A surface built largely from loops gives a binder an awkward mix to match: exposed backbone, charged side chains that are comfortable in water, and only scattered nonpolar patches. This site on bacterial D-ribose pyranase posed that problem for a 72-residue minibinder made of two helices joined by a loop.

Target sequence: MLKSIDPILTPDLLWLLASMGHGDDLVFVDANHPATRIAQSTHSQRLIQLPGISMETAIRAIMSVYPLDDFDPDPVRVMMPVDDPERVPDVQRAVLAEIERAAGRSVTPGKLARPDFYRAAAAGFGVVQVGDSRGYGCFLIRKGVIS

Starting binder: MTAKEKRRKKLRKRLRRLQRRAEKLKYKIWRRRKAEGYGAPPAPKTARLYAKEGRTVNKIWAVQDQLEALDQ

Here is the predicted structure of the unmutated complex.
Amino acid sequence: MLKSIDPILTPDLLWLLASMGHGDDLVFVDANHPATRIAQSTHSQRLIQLPGISMETAIRAIMSVYPLDDFDPDPVRVMMPVDDPERVPDVQRAVLAEIERAAGRSVTPGKLARPDFYRAAAAGFGVVQVGDSRGYGCFLIRKGVIS
Amino acid sequence: MTAKEKRRKKLRKRLRRLQRRAEKLKYKIWRRRKAEGYGAPPAPKTARLYAKEGRTVNKIWAVQDQLEALDQ
Repeated sequence: MLKSIDPILTPDLLWLLASMGHGDDLVFVDANHPATRIAQSTHSQRLIQLPGISMETAIRAIMSVYPLDDFDPDPVRVMMPVDDPERVPDVQRAVLAEIERAAGRSVTPGKLARPDFYRAAAAGFGVVQVGDSRGYGCFLIRKGVIS
Repeated sequence: MTAKEKRRKKLRKRLRRLQRRAEKLKYKIWRRRKAEGYGAPPAPKTARLYAKEGRTVNKIWAVQDQLEALDQ
């Protein structure tokens, strides 16, 4: 264990987050996604699996060390539900609240249709998959600079 | 049309309006932050816009909660 580092941040997860450059996207997804196939398309080809915790718990740990981008208008992008694009799924609401708390500001996500989300995810740096079964836990989170 | 159906339509219209407002605030803030320089504390006007975006998002959640209650 490291002083001041959440134990959820394993060496492999810390390596992934630290290796990302400014403007790289972290693909952050629930248990329902084809994370292995997506990860193979990403720059690092890395998949980190966090079983047995919620996406809120995982993102809280990640955001304790991971700076949110301030250059792009959409540093957080989410997948729209197919059946109701205007509705924000419960898991998205919960994860966004944690990102906002850590960033100290409001974050209105960019919304992507399913095919656009997968295309953007394939261009990401790497994938974190959480063992959370709620649907539409699908995020692209752009790394900023440490001030 | 039933009172429930009428309320649902009104709530969805309000939801779309609030989401559009939050989106506009996001881009207004982004343009200001680009000019202010990244890493600096936001200027007072930009901080007020963040607060307005936050209040708008809180209203979005309230409307979504009401819509979900109607669908039970």

The binder's first helix lay along target residues E86, D74 and P73, its loop reached target F71, and its second helix ran past target S106, V88 and R93. Each new design was made from the working design, meaning the best so far, and compared with it. All structures and binding effects were computed, and none was tested by experiment.

## Design 1: R12->K/Q64->N

Binder R12 formed salt bridges with target D84 and E86, while binder Q64 rested against target V88 and hydrogen-bonded to its backbone. With both side chains shortened, the design was predicted to bind more tightly and became the working design. K12 and N64 kept the same interactions, and binder L15 settled against target E86. A closer fit may have helped, though neither substitution was tested alone.

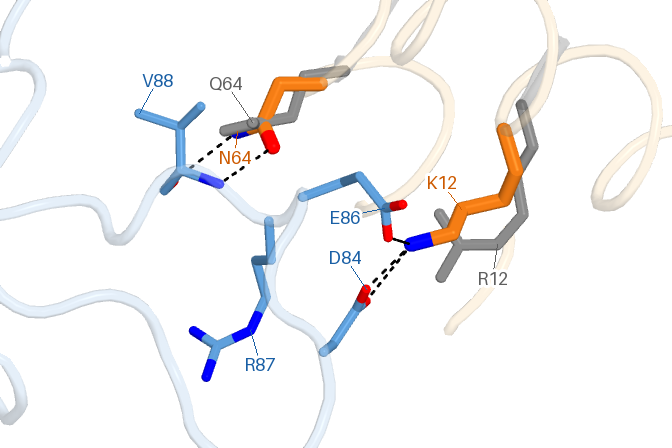
Q64->N and R12->K near target D84, E86, R87 and V88, with old side chains gray, new ones orange and target residues blue. These views use one predicted model apiece and draw its polar contacts as dashes; the description keeps to bonds found in a majority of the models.

## Design 2: A22->S/W30->A

On the first helix, A22 only grazed target T108, whereas W30 lay against target P73 and hydrogen-bonded to the backbone of target F71. Predicted affinity fell sharply, and the binder could not be placed reliably. Losing the indole, which offers both a broad face and a hydrogen bond donor, seemed the likelier cause.

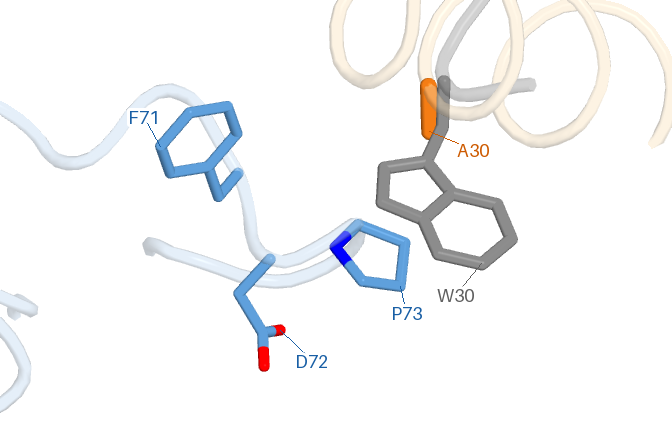
W30->A overlaid on the earlier pose, beside target F71, D72 and P73.

## Design 3: Y38->F/W61->E

Two binder aromatics changed: Y38, touching target F71 from the loop, and W61, leaning on target R93 from the second helix. The pair was predicted to impair binding severely, and no dependable complex emerged. Glutamate could in principle pair with arginine, but charge may have been a poor replacement for a ring lying along it.

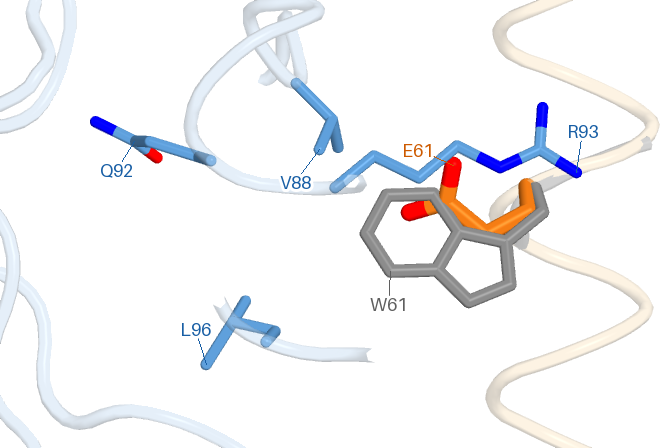
W61->E superimposed on the earlier pose, with target V88, Q92, R93 and L96.

## Design 4: L15->G/E53->Q

Binder L15 touched target E86, and binder E53 sat against target S106, hydrogen-bonding to it and to target T108. This design was predicted to bind far more weakly. G15 made no lasting contact, and Q53 kept the hydrogen bonds without the packing, although binder Q19 gained a hydrogen bond to target K111. Glycine may also have loosened the first helix.

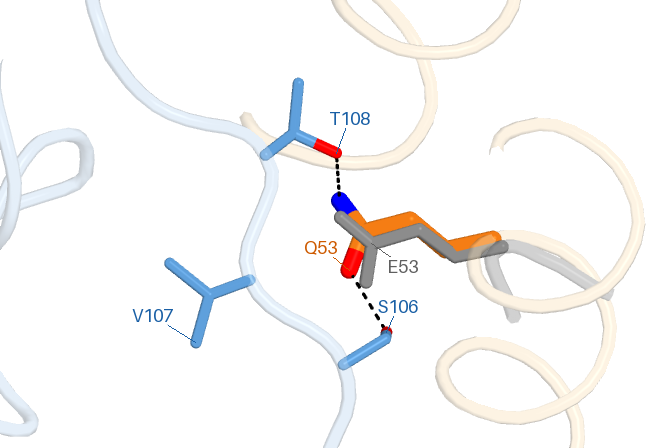
E53->Q beside target S106, V107 and T108.

## Design 5: K26->V/E53->H/W61->V

Binder K26 paired with target D74 and met target T108 through packing and a backbone hydrogen bond. On the other helix, E53 held target S106 and T108, and W61 covered target R93. Predicted affinity dropped steeply, leaving the binder's position uncertain. Valine was probably too short for either job, and it also suits helices poorly.

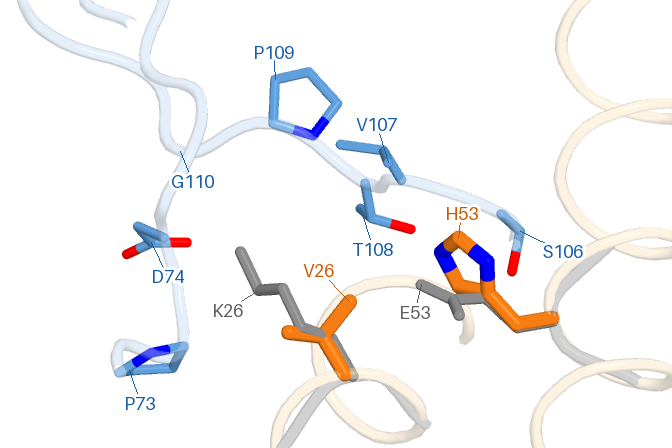
K26->V and E53->H overlaid on the earlier pose, near target D74, S106 and T108.

## Design 6: W30->I/Y38->M

Binder W30 and Y38 together covered the target's F71 and P73 patch. Exchanging their rings for other nonpolar side chains was predicted to weaken binding greatly. The binder adopted a different pose, with I30 against target F71 and P73, and M38 against target H22 and F71. The tryptophan's hydrogen bond was gone, suggesting that hydrophobicity alone was not enough here.

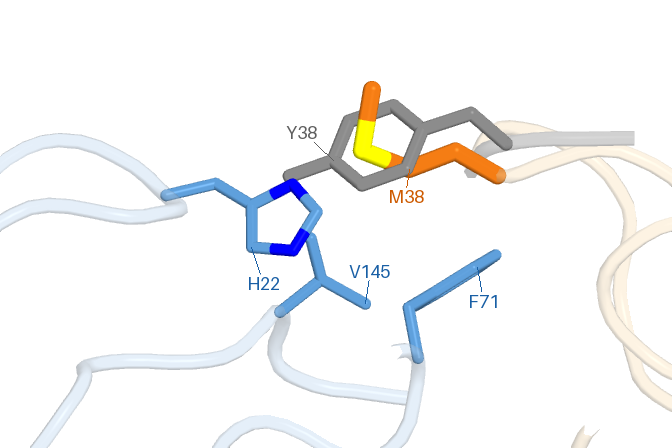
Y38->M near target H22, F71 and V145, with the old binder overlaid on the variant's pose.

## Design 7: E23->I/K26->L/Y27->R

Along the first helix, E23 brushed target T108 and P109, K26 engaged target D74 and T108, and Y27 lay on target P73 while hydrogen-bonding to target D74. The result was a large fall in predicted affinity, with no trustworthy placement. Losing the lysine's salt bridge and putting a charge beside the target proline could both have contributed.

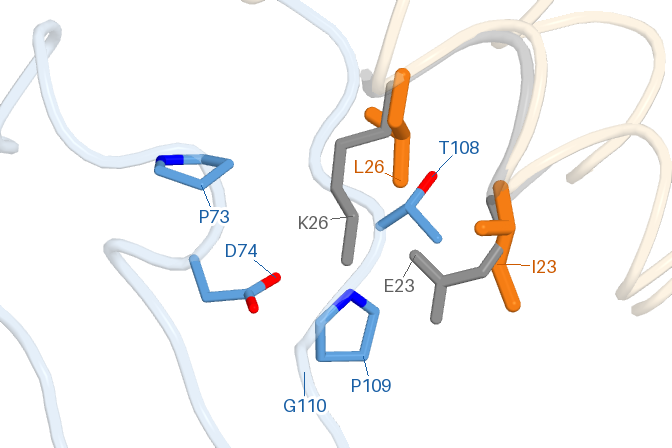
K26->L and E23->I set on the earlier pose, near target P73, D74, T108 and P109.

## Design 8: Y27->M/W61->Y

Binder Y27 contacted target P73 and D74, and binder W61 rested on target R93. Predicted affinity rose, and both substitutions were carried forward. M27 stayed against target P73 without the hydrogen bond to target D74, while Y61 touched both target V88 and R93. Binder R16 lost its salt bridge to target E86. Better nonpolar fit at either changed position may have outweighed the polar losses.

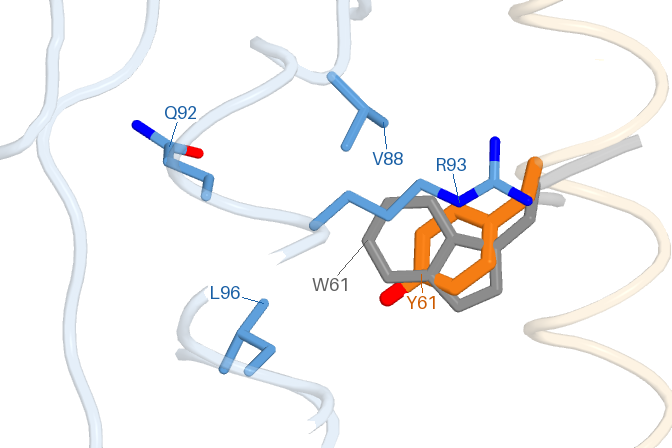
W61->Y among target V88, Q92, R93 and L96.

## Design 9: Q19->K/E53->I/N64->L

All three original residues made hydrogen bonds: binder Q19 and N64 to the target backbone at E86 and V88, respectively, and binder E53 to target S106 and T108. The variant was predicted to bind much more weakly. It moved to the target's N-terminal region, with I53 on target P7 and L64 on target M1. Those hydrogen bonds had plausibly helped to specify the original site.

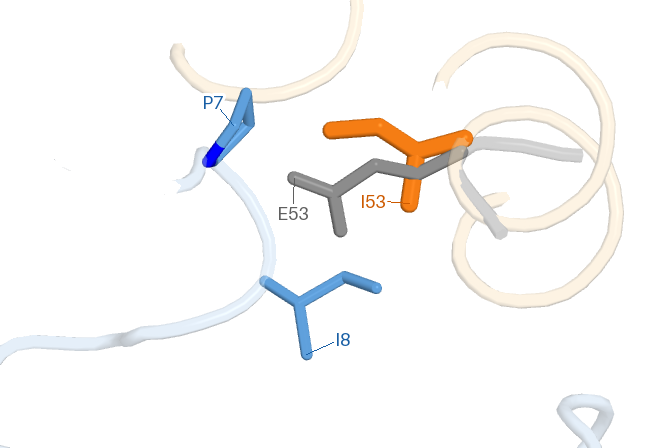
E53->I near target P7 and I8, with the old binder overlaid on the variant's pose.

## Design 10: A22->V/Y38->P/A40->K

In the working design, binder Y38 touched target D70, F71 and V145, hydrogen-bonding to the backbone of the last. Binder A22 skimmed target T108, and A40 had no consistent partner. Together, the substitutions were predicted to impair binding. P38 retained only target F71, V22 pressed against target T108, and K40 just reached target D70. New interactions, including a backbone hydrogen bond from binder G39 to target D70, apparently could not make up for the tyrosine.

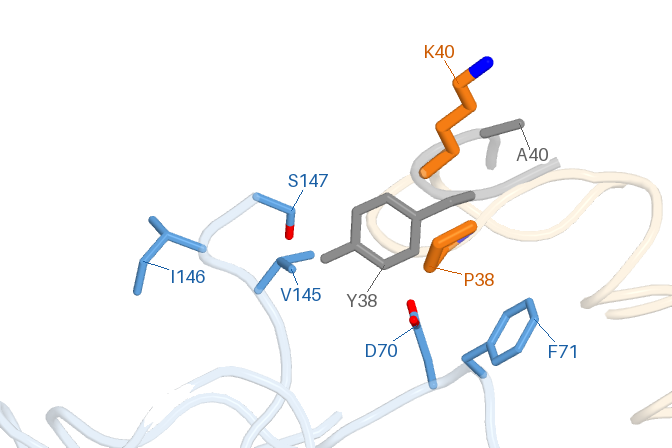
Y38->P and A40->K beside target D70, F71 and V145.

## Design 11: Q19->K/R33->N

Binder Q19 hydrogen-bonded to the backbone of target E86, and binder R33 formed a salt bridge with target D70. Predicted affinity fell a long way, and the model settled on no convincing arrangement. The first helix may have lost two widely spaced anchors. K19 had now appeared in two setbacks, but never alone.

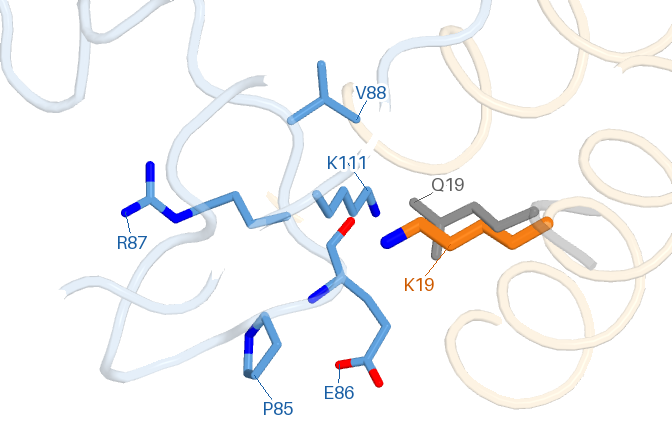
Q19->K overlaid on the earlier pose, near target P85, E86 and K111.

## Design 12: A43->S/V57->K/I60->V

A43 in the binder's loop had no stable target contact. On the second helix, V57 and I60 lightly touched target T108 and V88, respectively. The combination was predicted to improve binding and became the working design.

K57 formed a salt bridge with target E100, hydrogen-bonded to target S106 and the backbone of target V107, and lay against target T108. S43 and V60 gained no contacts, so the lysine, with its long stem and charged tip, was the likeliest contributor, though it was not isolated.

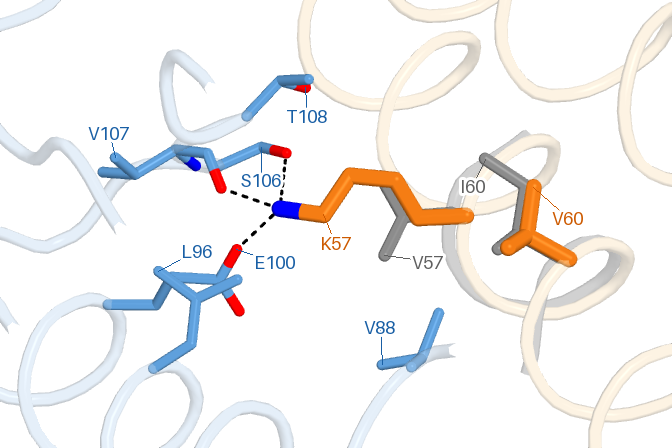
V57->K and I60->V with target V88, E100, S106, V107 and T108.

## Design 13: K12->R/Y61->W/N64->Q

These substitutions restored three starting residues. Binder K12 paired with target D84 and E86, Y61 covered target V88 and R93, and N64 held target V88. The design was predicted to bind more weakly. The restored residues kept those partners, but binder E53 and K57 lost their hydrogen bonds to target S106, and K57 came off target T108. Bulkier side chains may have disturbed the fit farther along the helix.

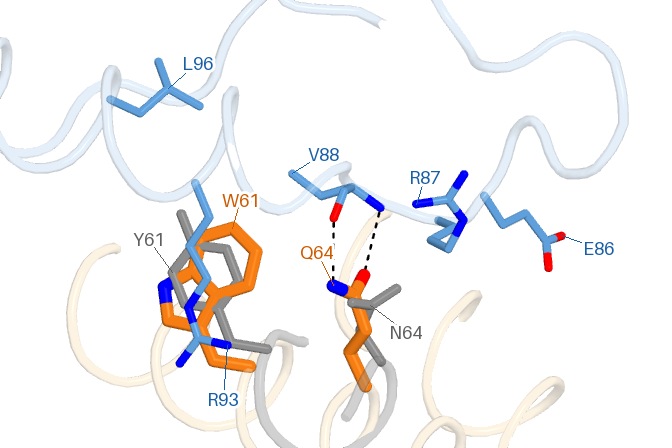
Y61->W and N64->Q near target R87, V88 and R93.

## Design 14: K57->V/Y61->D

Binder K57 linked target E100 to the target's S106 to T108 stretch, and binder Y61 spanned target V88 and R93. Replacing both was predicted to impair binding heavily. V57 hardly reached target T108, while D61 formed a salt bridge with target R93 but left target V88. As with glutamate earlier, an acid seemed a poor stand-in for the ring, although losing the lysine clouded the comparison.

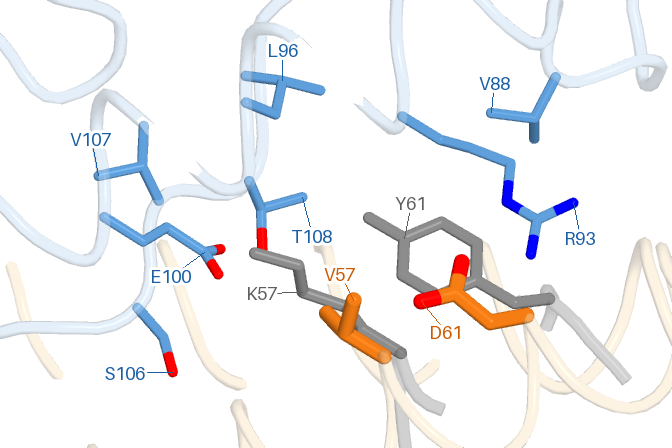
K57->V and Y61->D with target V88, R93, E100 and T108.

## Design 15: K57->P/N64->D

Binder K57, with its network around target E100, changed this time alongside N64, the partner of target V88. Predicted affinity fell. P57 made only glancing contact with target E100. D64 kept the backbone hydrogen bond and added salt bridges to target R87 and R93, and binder E68 also paired with target R87. These gains probably did not repay losing the lysine and placing proline within a helix.

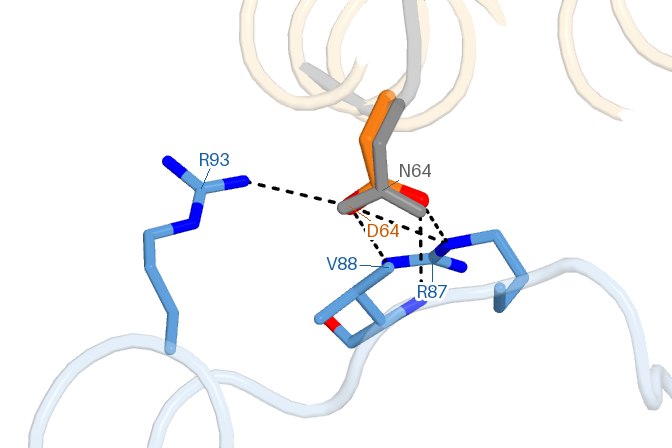
N64->D beside target R87, V88 and R93.

## Design 16: W30->L/G54->D/Y61->S

Binder W30 engaged target F71 and P73, G54 lay at the edge of target S106, and Y61 covered target V88 and R93. This variant was predicted to bind far more weakly. L30 kept only target P73, S61 traded packing for a hydrogen bond to target R93, and D54 sat close to the similarly charged target E100. Lost aromatic surface and added repulsion were both plausible causes.

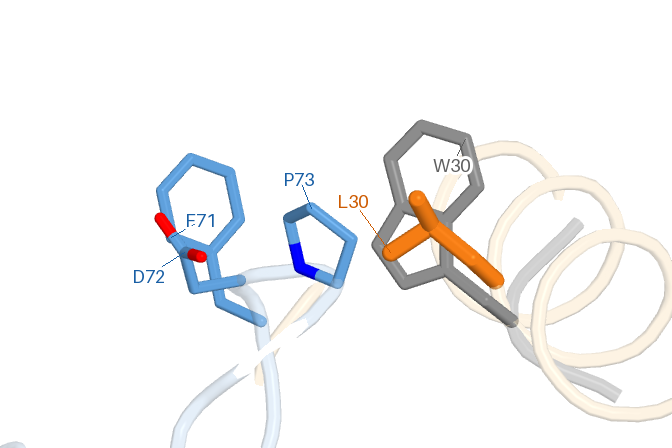
W30->L beside target F71, D72 and P73.

## Design 17: M27->L/K57->E

Binder M27 rested on target P73, while binder K57 joined target E100 to the neighboring target loop. Predicted affinity plunged, and no reliable bound structure was found. Reversing the charge opposite target E100 offered the simplest explanation, though the leucine's part remained unknown.

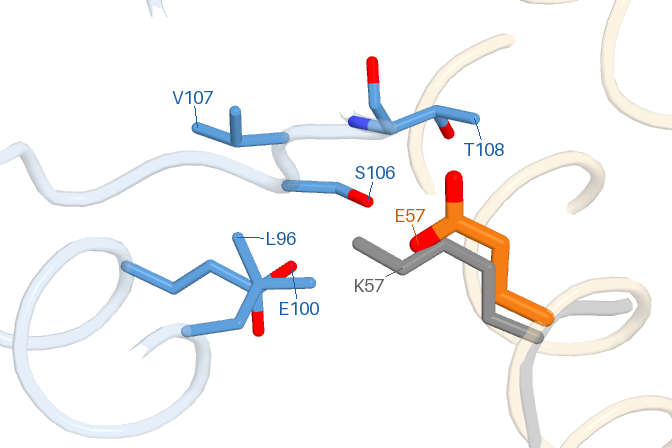
K57->E overlaid on the earlier pose, near target E100, S106, V107 and T108.

## What the predictions favor

The best overall was design 12, which carried R12->K/Y27->M/A43->S/V57->K/I60->V/W61->Y/Q64->N and was predicted to bind far more tightly than the start, with a confidently modeled interface.

Final binder: MTAKEKRRKKLKKRLRRLQRRAEKLKMKIWRRRKAEGYGAPPSPKTARLYAKEGRTKNKVYAVNDQLEALDQ

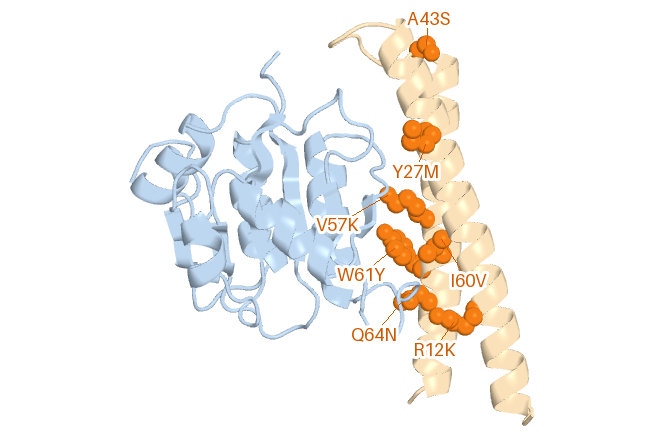
The final complex, with the target pale blue, the binder pale orange and side chains that differ from the start as orange spheres.

The predictions favored positive side chains facing the target's acids: binder K12 at target D84 and E86, K26 at target D74, R33 at target D70, and K57 at target E100. For packing, they favored binder W30 and Y38 over target F71 and P73, with flexible M27 alongside, and a ring at binder position 61, tyrosine in the best design, across target V88 and R93. Polar side chains completed the fit, with binder Q19 and N64 hydrogen-bonding to exposed target backbone and E53 to target S106 and T108.

The models disfavored designs that removed the rings at binder positions 30, 38 or 61, stripped away those hydrogen bonds, set an acid near target E100, or introduced glycine or proline into a helix. Because substitutions always came in groups, each of these preferences remained an inference.